Nanobody substitutions against a bacterial DUF1573 domain-containing protein

The nanobody covers a patch of beta strands and adjoining loops on this DUF1573 domain-containing protein, where aromatic side chains lie among polar and charged ones. All structures here are predicted, and every outcome reflects a computed interface score, not a measurement.

Target: MKRMMFLMLLAFTFTVVSAKKYPVIKFEKTVIDFGTFSQDEPVQKAIFKFTNVGDSKLVINYVHTSCGCTVAEYTKDFISPGGTGQIVVTYNGSGKMPGEFKRYVQVFTNCKDELSRIFIKGYMSAAKKE

Starting nanobody: EVQLVESGGGLVQTGDSLRLSCAASGSISGVDASAWFRQAPGKQRELVARVSDDGSTEYADFAKVRFTISRDTAKQTVYLQMSSLRPEDTAVYYCAVFVEPGAYWGQGTQVTVSS

Folding the sequences together gives this model.
């Protein structure tokens, strides 16, 4: 008597579930230090360059600054994957007390984590008087 | 968990006025600013108006004449008075409250302005 062996081949279907695509904002620096500067030259600019290292278009929705002494200008258009943009933060120390300062800037985007935080800091020396 | 609740949206006609309200469900400490944003279908969310902790205000160009932001700090409520409404003002309107380290956002209220 010959034994018949039945081999059951189970066809396994592999379903690839695509993860949702997000932009990812990557800053070159998240803290820019102006160092020491004189109140005679009270306006200081910081440029926060970034790259979209994610898989979909990046948008900066809003940039909130922590005081009226600080103004932010930012890339308004969509930024494609691999593309670059910038946030220009201007500090105006006119009418401020000399000394050390640190100001936060909140960057709201369509990234999975919507909030990124960047900072400016420095030391403003008193105006030179003769 | 604190939530922002918008109210006052709806369907109105060109030229009508609406007052939007945004109330916090609990106490929020350290508020930097409160704001209204809007988003029309297929468009990016845009600032409408902002009032900072010191009382200073900022308006988008389209809002400067027709809209007024105000707040009642005792009630933790921010308002947007909208006058002379136009069809292009049709959008979902969101309130936001900015604190360190982030912000609270409402779920939005629909404003629809018909001809």
């Amino acid at each position: 008597m010959k034994r018949m062996m039945f081999l059951m081949l189970l066809a396994f279907t592999f379903t690839v579930v695509s993860a949702k695509k997000y932009p990812v904002i990557k800053f070159e620096k998240t803290v820019i230090d102006f160092g020491t500067f004189s109140q005679d030259e009270p306006v200081q600019k910081a440029i926060f360059k970034f790259t979209n290292v994610g898989d979909s278009k990046l948008v900066i929705n809003y940039v909130h600054t922590s005081c009226g002494c600080t103004v932010a200008e930012y890339t308004k258009d969509f930024i494609s994957p691999g593309g670059t943009g910038q946030i220009v933060v201007t500090y105006n120390g006119s009418g401020k007390m000399p000394g050390e300062f640190k100001r936060y800037v909140q960057v709201f985007t369509n990234c999975k984590d919507e909030l990124s935080r960047i900072f400016i800091k420095g030391y403003m020396s008193a105006a030179k008087k003769e | 968990e604190v939530q922002l609740v918008e109210s006052g949206g709806g369907l109105v006609q060109t030229g009508d006025s609406l007052r939007l309200s945004c109330a916090a469900s609990g106490s929020i400490s350290g508020v930097d600013a409160s704001a209204w944003f809007r988003q029309a279908p297929g468009k990016q969310r845009e600032l409408v108006a902002r009032v900072s902790d010191d009382g200073s205000t900022e308006y988008a160009d389209f809002a400067k004449v027709r809209f007024t932001i105000s707040r009642d700090t005792a009630k933790q409520t921010v308002y947007l008075q909208m006058s002379s409404l136009r069809p292009e003002d049709t959008a979902v309107y969101y309130c936001a409250v900015f604190v360190e380290p982030g912000a609270y956002w409402g779920q939005g209220t629909q404003v629809t302005v018909s001809s």

Numbering is sequential along each chain, not by an antibody scheme.

Variant 1. P101V and G102S alter CDR3, where Pro101 makes a backbone hydrogen bond with target Gln106 and rests on Arg117, and Gly102 grazes target Gln106 and Leu115. The variant is a far better predicted binder and becomes the working design. Val101 lies against target Tyr104 and forms a backbone bond with Arg117, while Ser102 takes over the one with Gln106. Replacing proline frees a backbone NH, which may outweigh the loss of binder Glu100's salt bridge to target Arg117, though neither substitution is tested alone.

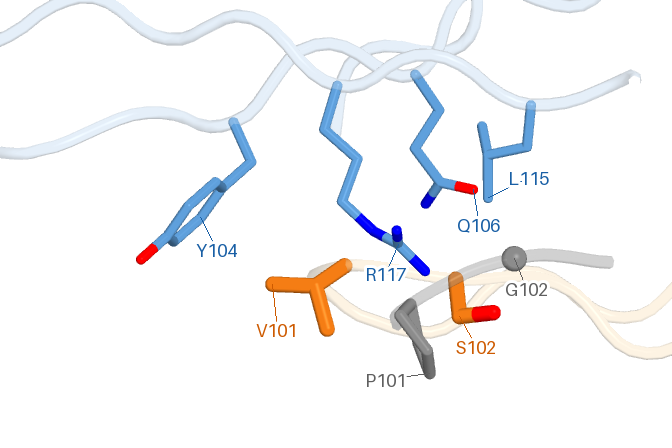
P101V and G102S near target Tyr104, Gln106, Leu115 and Arg117, with old side chains gray, new ones orange and target residues blue. Throughout, dashed lines are the polar contacts of just the one model drawn; the text follows the consensus of the predictions, so the two can differ.

Variant 2. V101I and A103V enlarge two CDR3 residues: Val101, which touches target Tyr104 and Arg117, and Ala103, which sits on target Phe108. The pair ranks far lower and is dropped. Ile101 keeps the backbone bond but leaves Tyr104, and Val103 still meets Phe108. Branching beside that ring may crowd the loop.

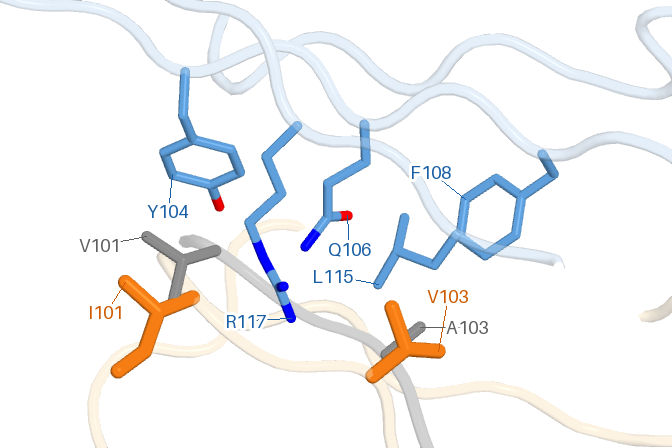
V101I and A103V near target Tyr104, Phe108 and Arg117.

Variant 3. V99T puts a hydroxyl in place of a methyl at CDR3 Val99, which has a backbone bond with target Gln106. This is far inferior by the score, so valine stays. The bond survives, but binder Val101 leaves target Tyr104, while binder Asp32 trades contact with target Ser66 for a hydrogen bond to Tyr104. Any cost seems indirect, arising from how the loops settle in this pose.

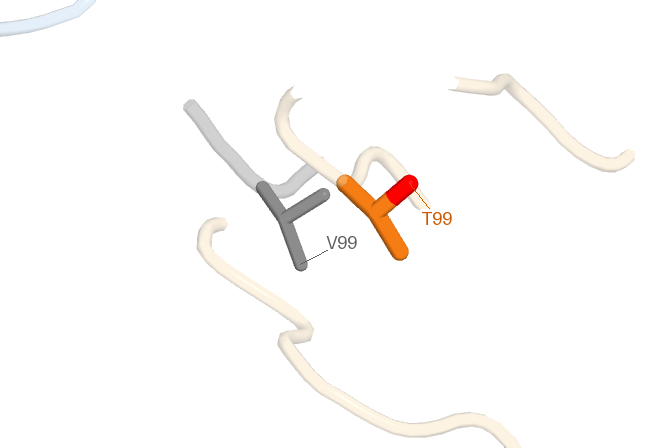
V99T, with no target residue close enough to be drawn.

Variant 4. V99G and A103G strip the side chains from Val99, backbone-bonded to target Gln106, and Ala103, on target Phe108. A far weaker binder is expected, and both are discarded. No reliable binding arrangement emerges, perhaps because the glycines loosen CDR3.

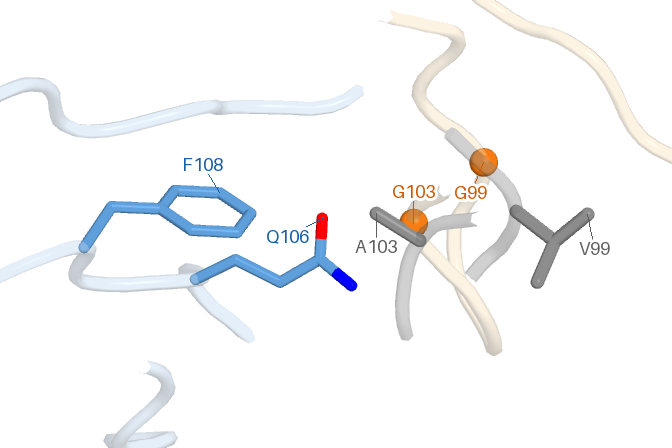
V99G and A103G near target Gln106 and Phe108.

Variant 5. R50Q shortens and neutralizes CDR2 Arg50, which hydrogen-bonds to target Tyr62. The variant ranks far lower and is set aside. Its placement on the target is uncertain. Glutamine may offer neither arginine's reach nor a good nonpolar surface for the ring.

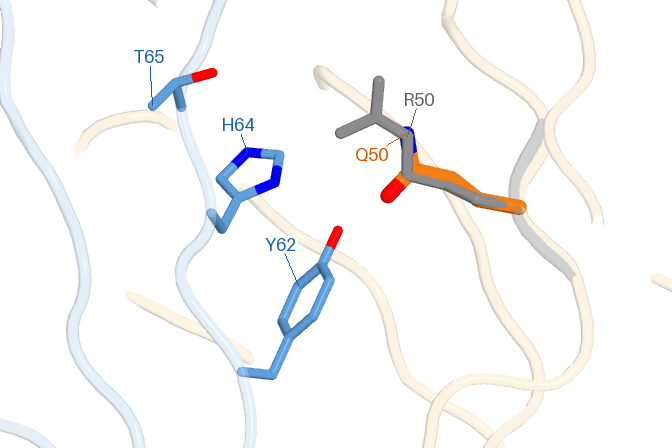
R50Q, laid onto the earlier pose, near target Tyr62, His64 and Thr65.

Variant 6. V101I and S102R replace Val101, against target Tyr104 and Arg117, and Ser102, backbone-bonded to target Gln106. The ranking is about level, and the working design stands. All these contacts persist, suggesting that position 102 contributes mainly backbone. Isoleucine is tolerated here, which casts suspicion on A103V in variant 2.

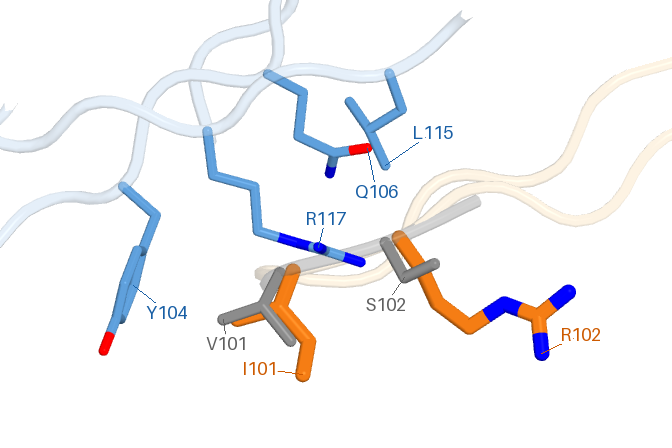
V101I and S102R near target Tyr104, Gln106 and Arg117.

Variant 7. V101A trims the valine lying on target Tyr104, and A103Q lengthens the alanine on target Phe108. The result is a far poorer predicted binder and is not kept. Ala101 retains only its backbone bond with target Arg117, and Gln103 merely brushes target Phe108 and Leu115. Lost packing on either ring could be responsible.

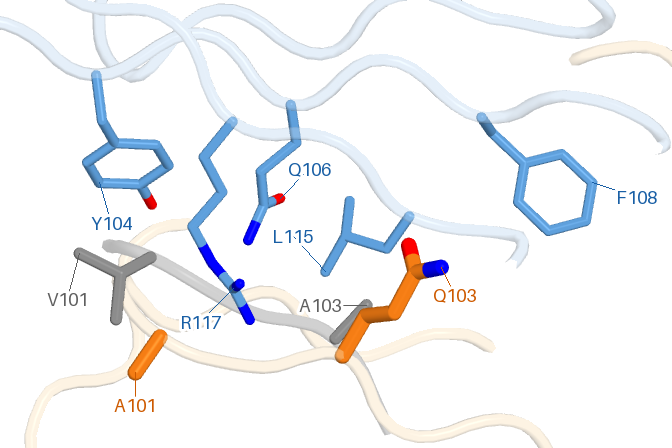
V101A and A103Q near target Tyr104, Phe108, Leu115 and Arg117.

Variant 8. E100S shortens CDR3 Glu100, which lies along target Tyr104. The variant is inferior by the score, so glutamate remains. Ser100 makes a backbone bond with target Gln106 but loses the ring contact, which probably needs a longer side chain.

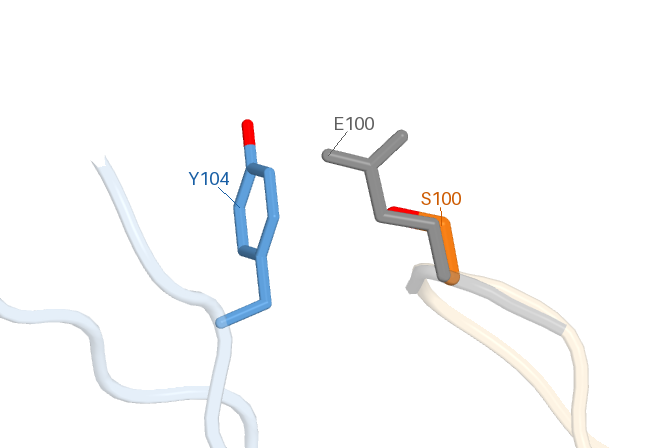
E100S beside target Tyr104.

Variant 9. E100I and S102Y put bulky, less polar residues in place of Glu100, on target Tyr104, and Ser102, backbone-bonded to target Gln106. Predicted binding is far weaker, and neither is adopted. The model finds no dependable pose. Losing glutamate may contribute, as in variant 8, but the tyrosine's share is unknown.

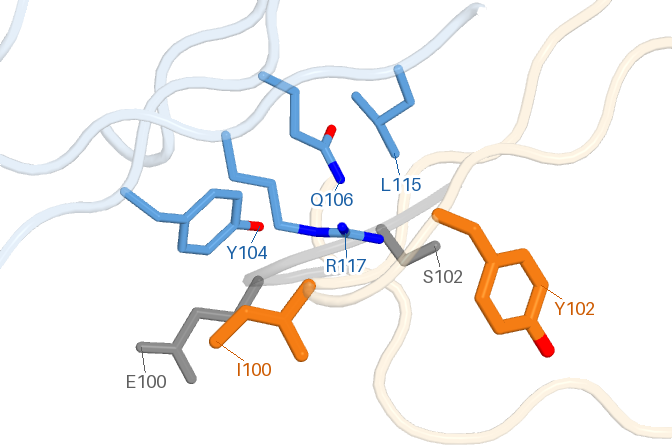
E100I and S102Y near target Tyr104, Gln106 and Arg117.

Variant 10. F98Y and V99R change CDR3 Phe98, nestled among target Tyr62, His64 and Phe108, and Val99, backbone-bonded to target Gln106. This variant ranks lower and is left behind. It binds in a different modelled pose, where Tyr98 keeps Tyr62 and Phe108 but not His64, and Arg99 finds no lasting partner. Either added polar group might disturb the fit.

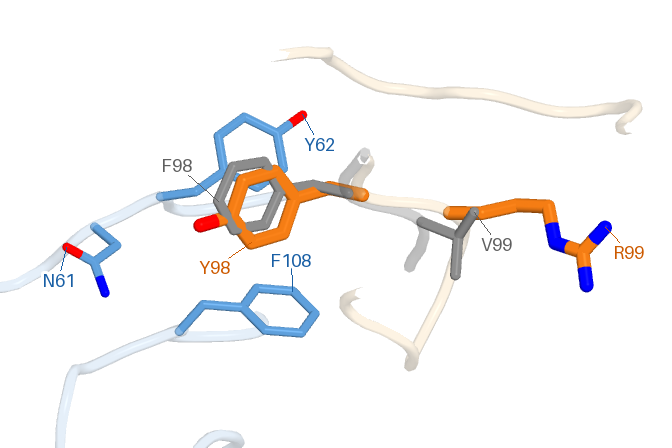
F98Y and V99R near target Asn61, Tyr62 and Phe108, with the old binder laid onto the new pose.

Variant 11. D32H replaces CDR1 Asp32, which hydrogen-bonds to target His64 and touches Ser66, and R50L replaces the arginine bonded to target Tyr62. The pair is superior by the score, and both enter the working design. In a shifted pose, His32 lies against target Tyr62 and His64 and hydrogen-bonds to His64 and Gln106. Binder Leu50 and Ala33 also meet Tyr62, while framework Phe37 moves from it to target Asn61. Surrounding the tyrosine with ring and aliphatic surfaces plausibly helps, though the two substitutions cannot be credited separately.

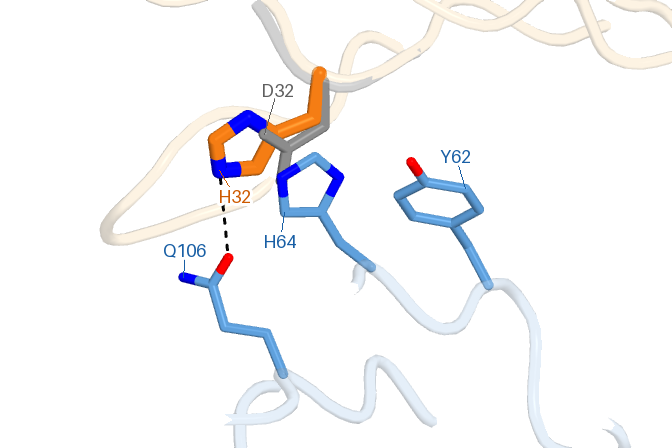
D32H near target Tyr62, His64 and Gln106, with the old binder laid onto the new pose.

Variant 12. V99T is tried again, with Val99 now only skimming target Gln106 and Phe108. A stronger binder is expected, and threonine joins the working design. Thr99 is just as peripheral, and binder Glu100 loses a salt bridge to target Arg117 that had re-formed, so the contacts do not explain the gain. The contrast with variant 3 suggests that the effect depends on the pose and neighboring residues.

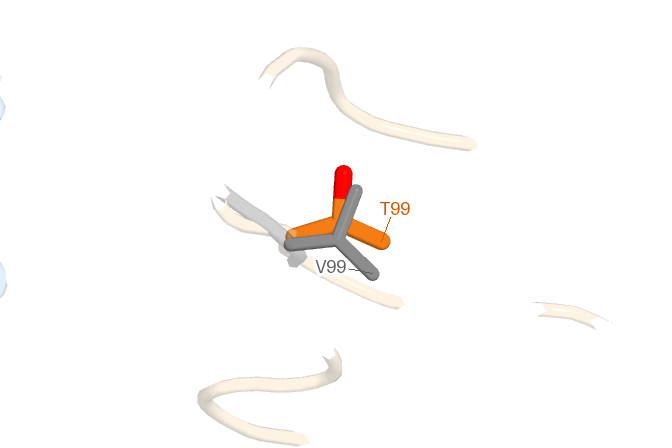
V99T in the newer design, with no target residue near enough to be drawn.

Variant 13. L50K and V101I replace Leu50, on target Tyr62, and Val101, now only glancing off target Leu115. The variant ranks far lower and is not retained. Lys50 still meets Tyr62, and Ile101 has little target contact. Since isoleucine was tolerated in variant 6, a charge poorly accommodated beside the ring is the likelier cause, though unproven.

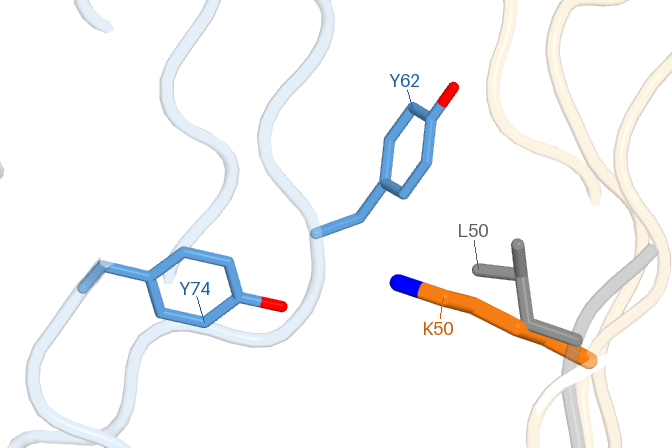
L50K near target Tyr62 and Tyr74.

Variant 14. L50W and A103Q enlarge Leu50, on target Tyr62, and Ala103, on target Phe108. The design is far inferior by the score and goes no further. No trustworthy complex is predicted. Either side chain may be too large, and A103Q also featured in variant 7's decline.

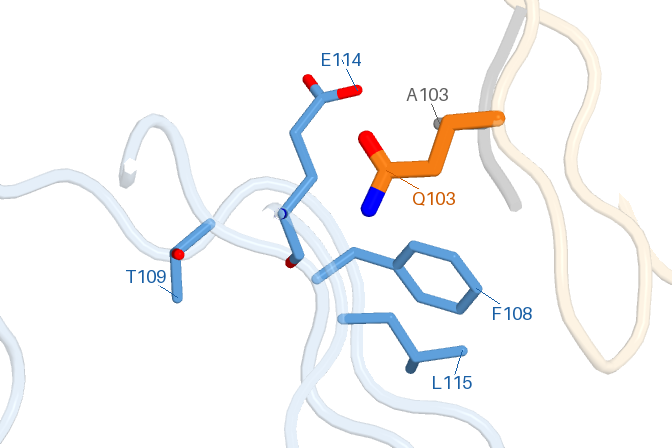
A103Q, laid onto the earlier pose, near target Phe108, Glu114 and Leu115.

Variant 15. A33L and F98R alter CDR1 Ala33, on target Tyr62, and Phe98, against target Asn61, Tyr62 and Phe108. This is a far poorer predicted binder, leaving the working design unchanged. It has no settled pose. Leucine may crowd Tyr62, and arginine puts a charge where a phenyl ring joined the target's aromatics.

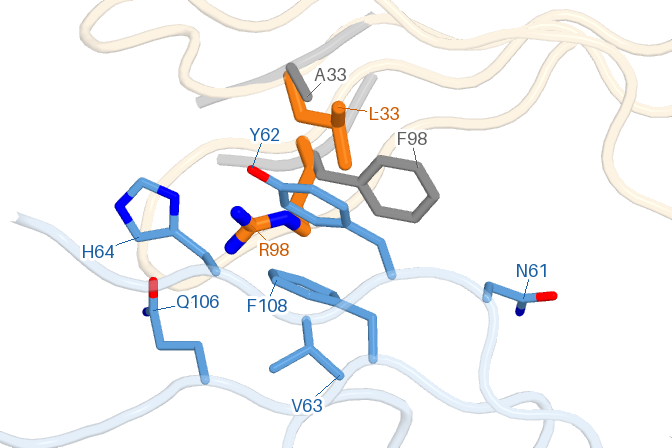
A33L and F98R, laid onto the earlier pose, near target Asn61, Tyr62, His64 and Phe108.

The best design is variant 12, carrying D32H, R50L, V99T, P101V and G102S. It ranks far above the start, with a confidently predicted interface.

Final nanobody: EVQLVESGGGLVQTGDSLRLSCAASGSISGVHASAWFRQAPGKQRELVALVSDDGSTEYADFAKVRFTISRDTAKQTVYLQMSSLRPEDTAVYYCAVFTEVSAYWGQGTQVTVSS

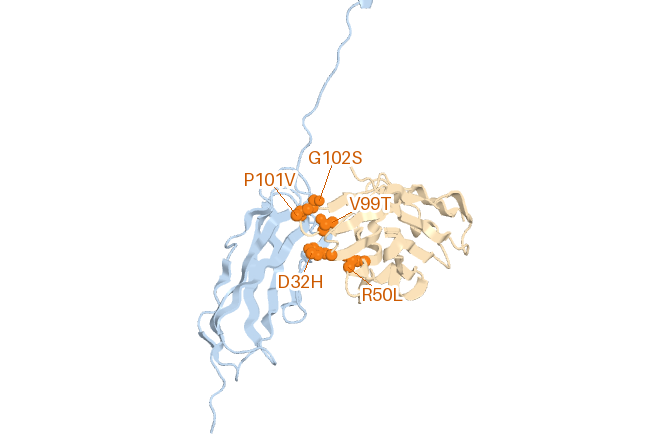
The final complex, with the target pale blue, the binder pale orange and side chains that differ from the start as orange spheres.

The predictions favor a binder that wraps target Tyr62 and Phe108. That means a hydrogen-bonding ring at binder position 32, a midsized aliphatic residue at 50, phenylalanine at 98 and small side chains at 33 and 103, although these preferences come from paired substitutions. Glutamate suits position 100, where it finally lies along and hydrogen-bonds to target Tyr104 and makes backbone bonds with target Gln106 and Arg117. Valine and serine at 101 and 102 are favored together over proline and glycine, while threonine at 99 helps only in the later pose.

Around this core, binder Glu58 pairs with target Lys76, Gln44 rests on target Lys57 and Phe78, and Phe37 and Trp105 meet target Asn61, with Trp105 also bonding to target Glu114. These binder positions remain untested. The predictions argue against glutamine at 50 and serine at 100 and, less directly, against lysine or tryptophan at 50, arginine at 98, added bulk at 33 or 103, and glycines at 99 and 103 together.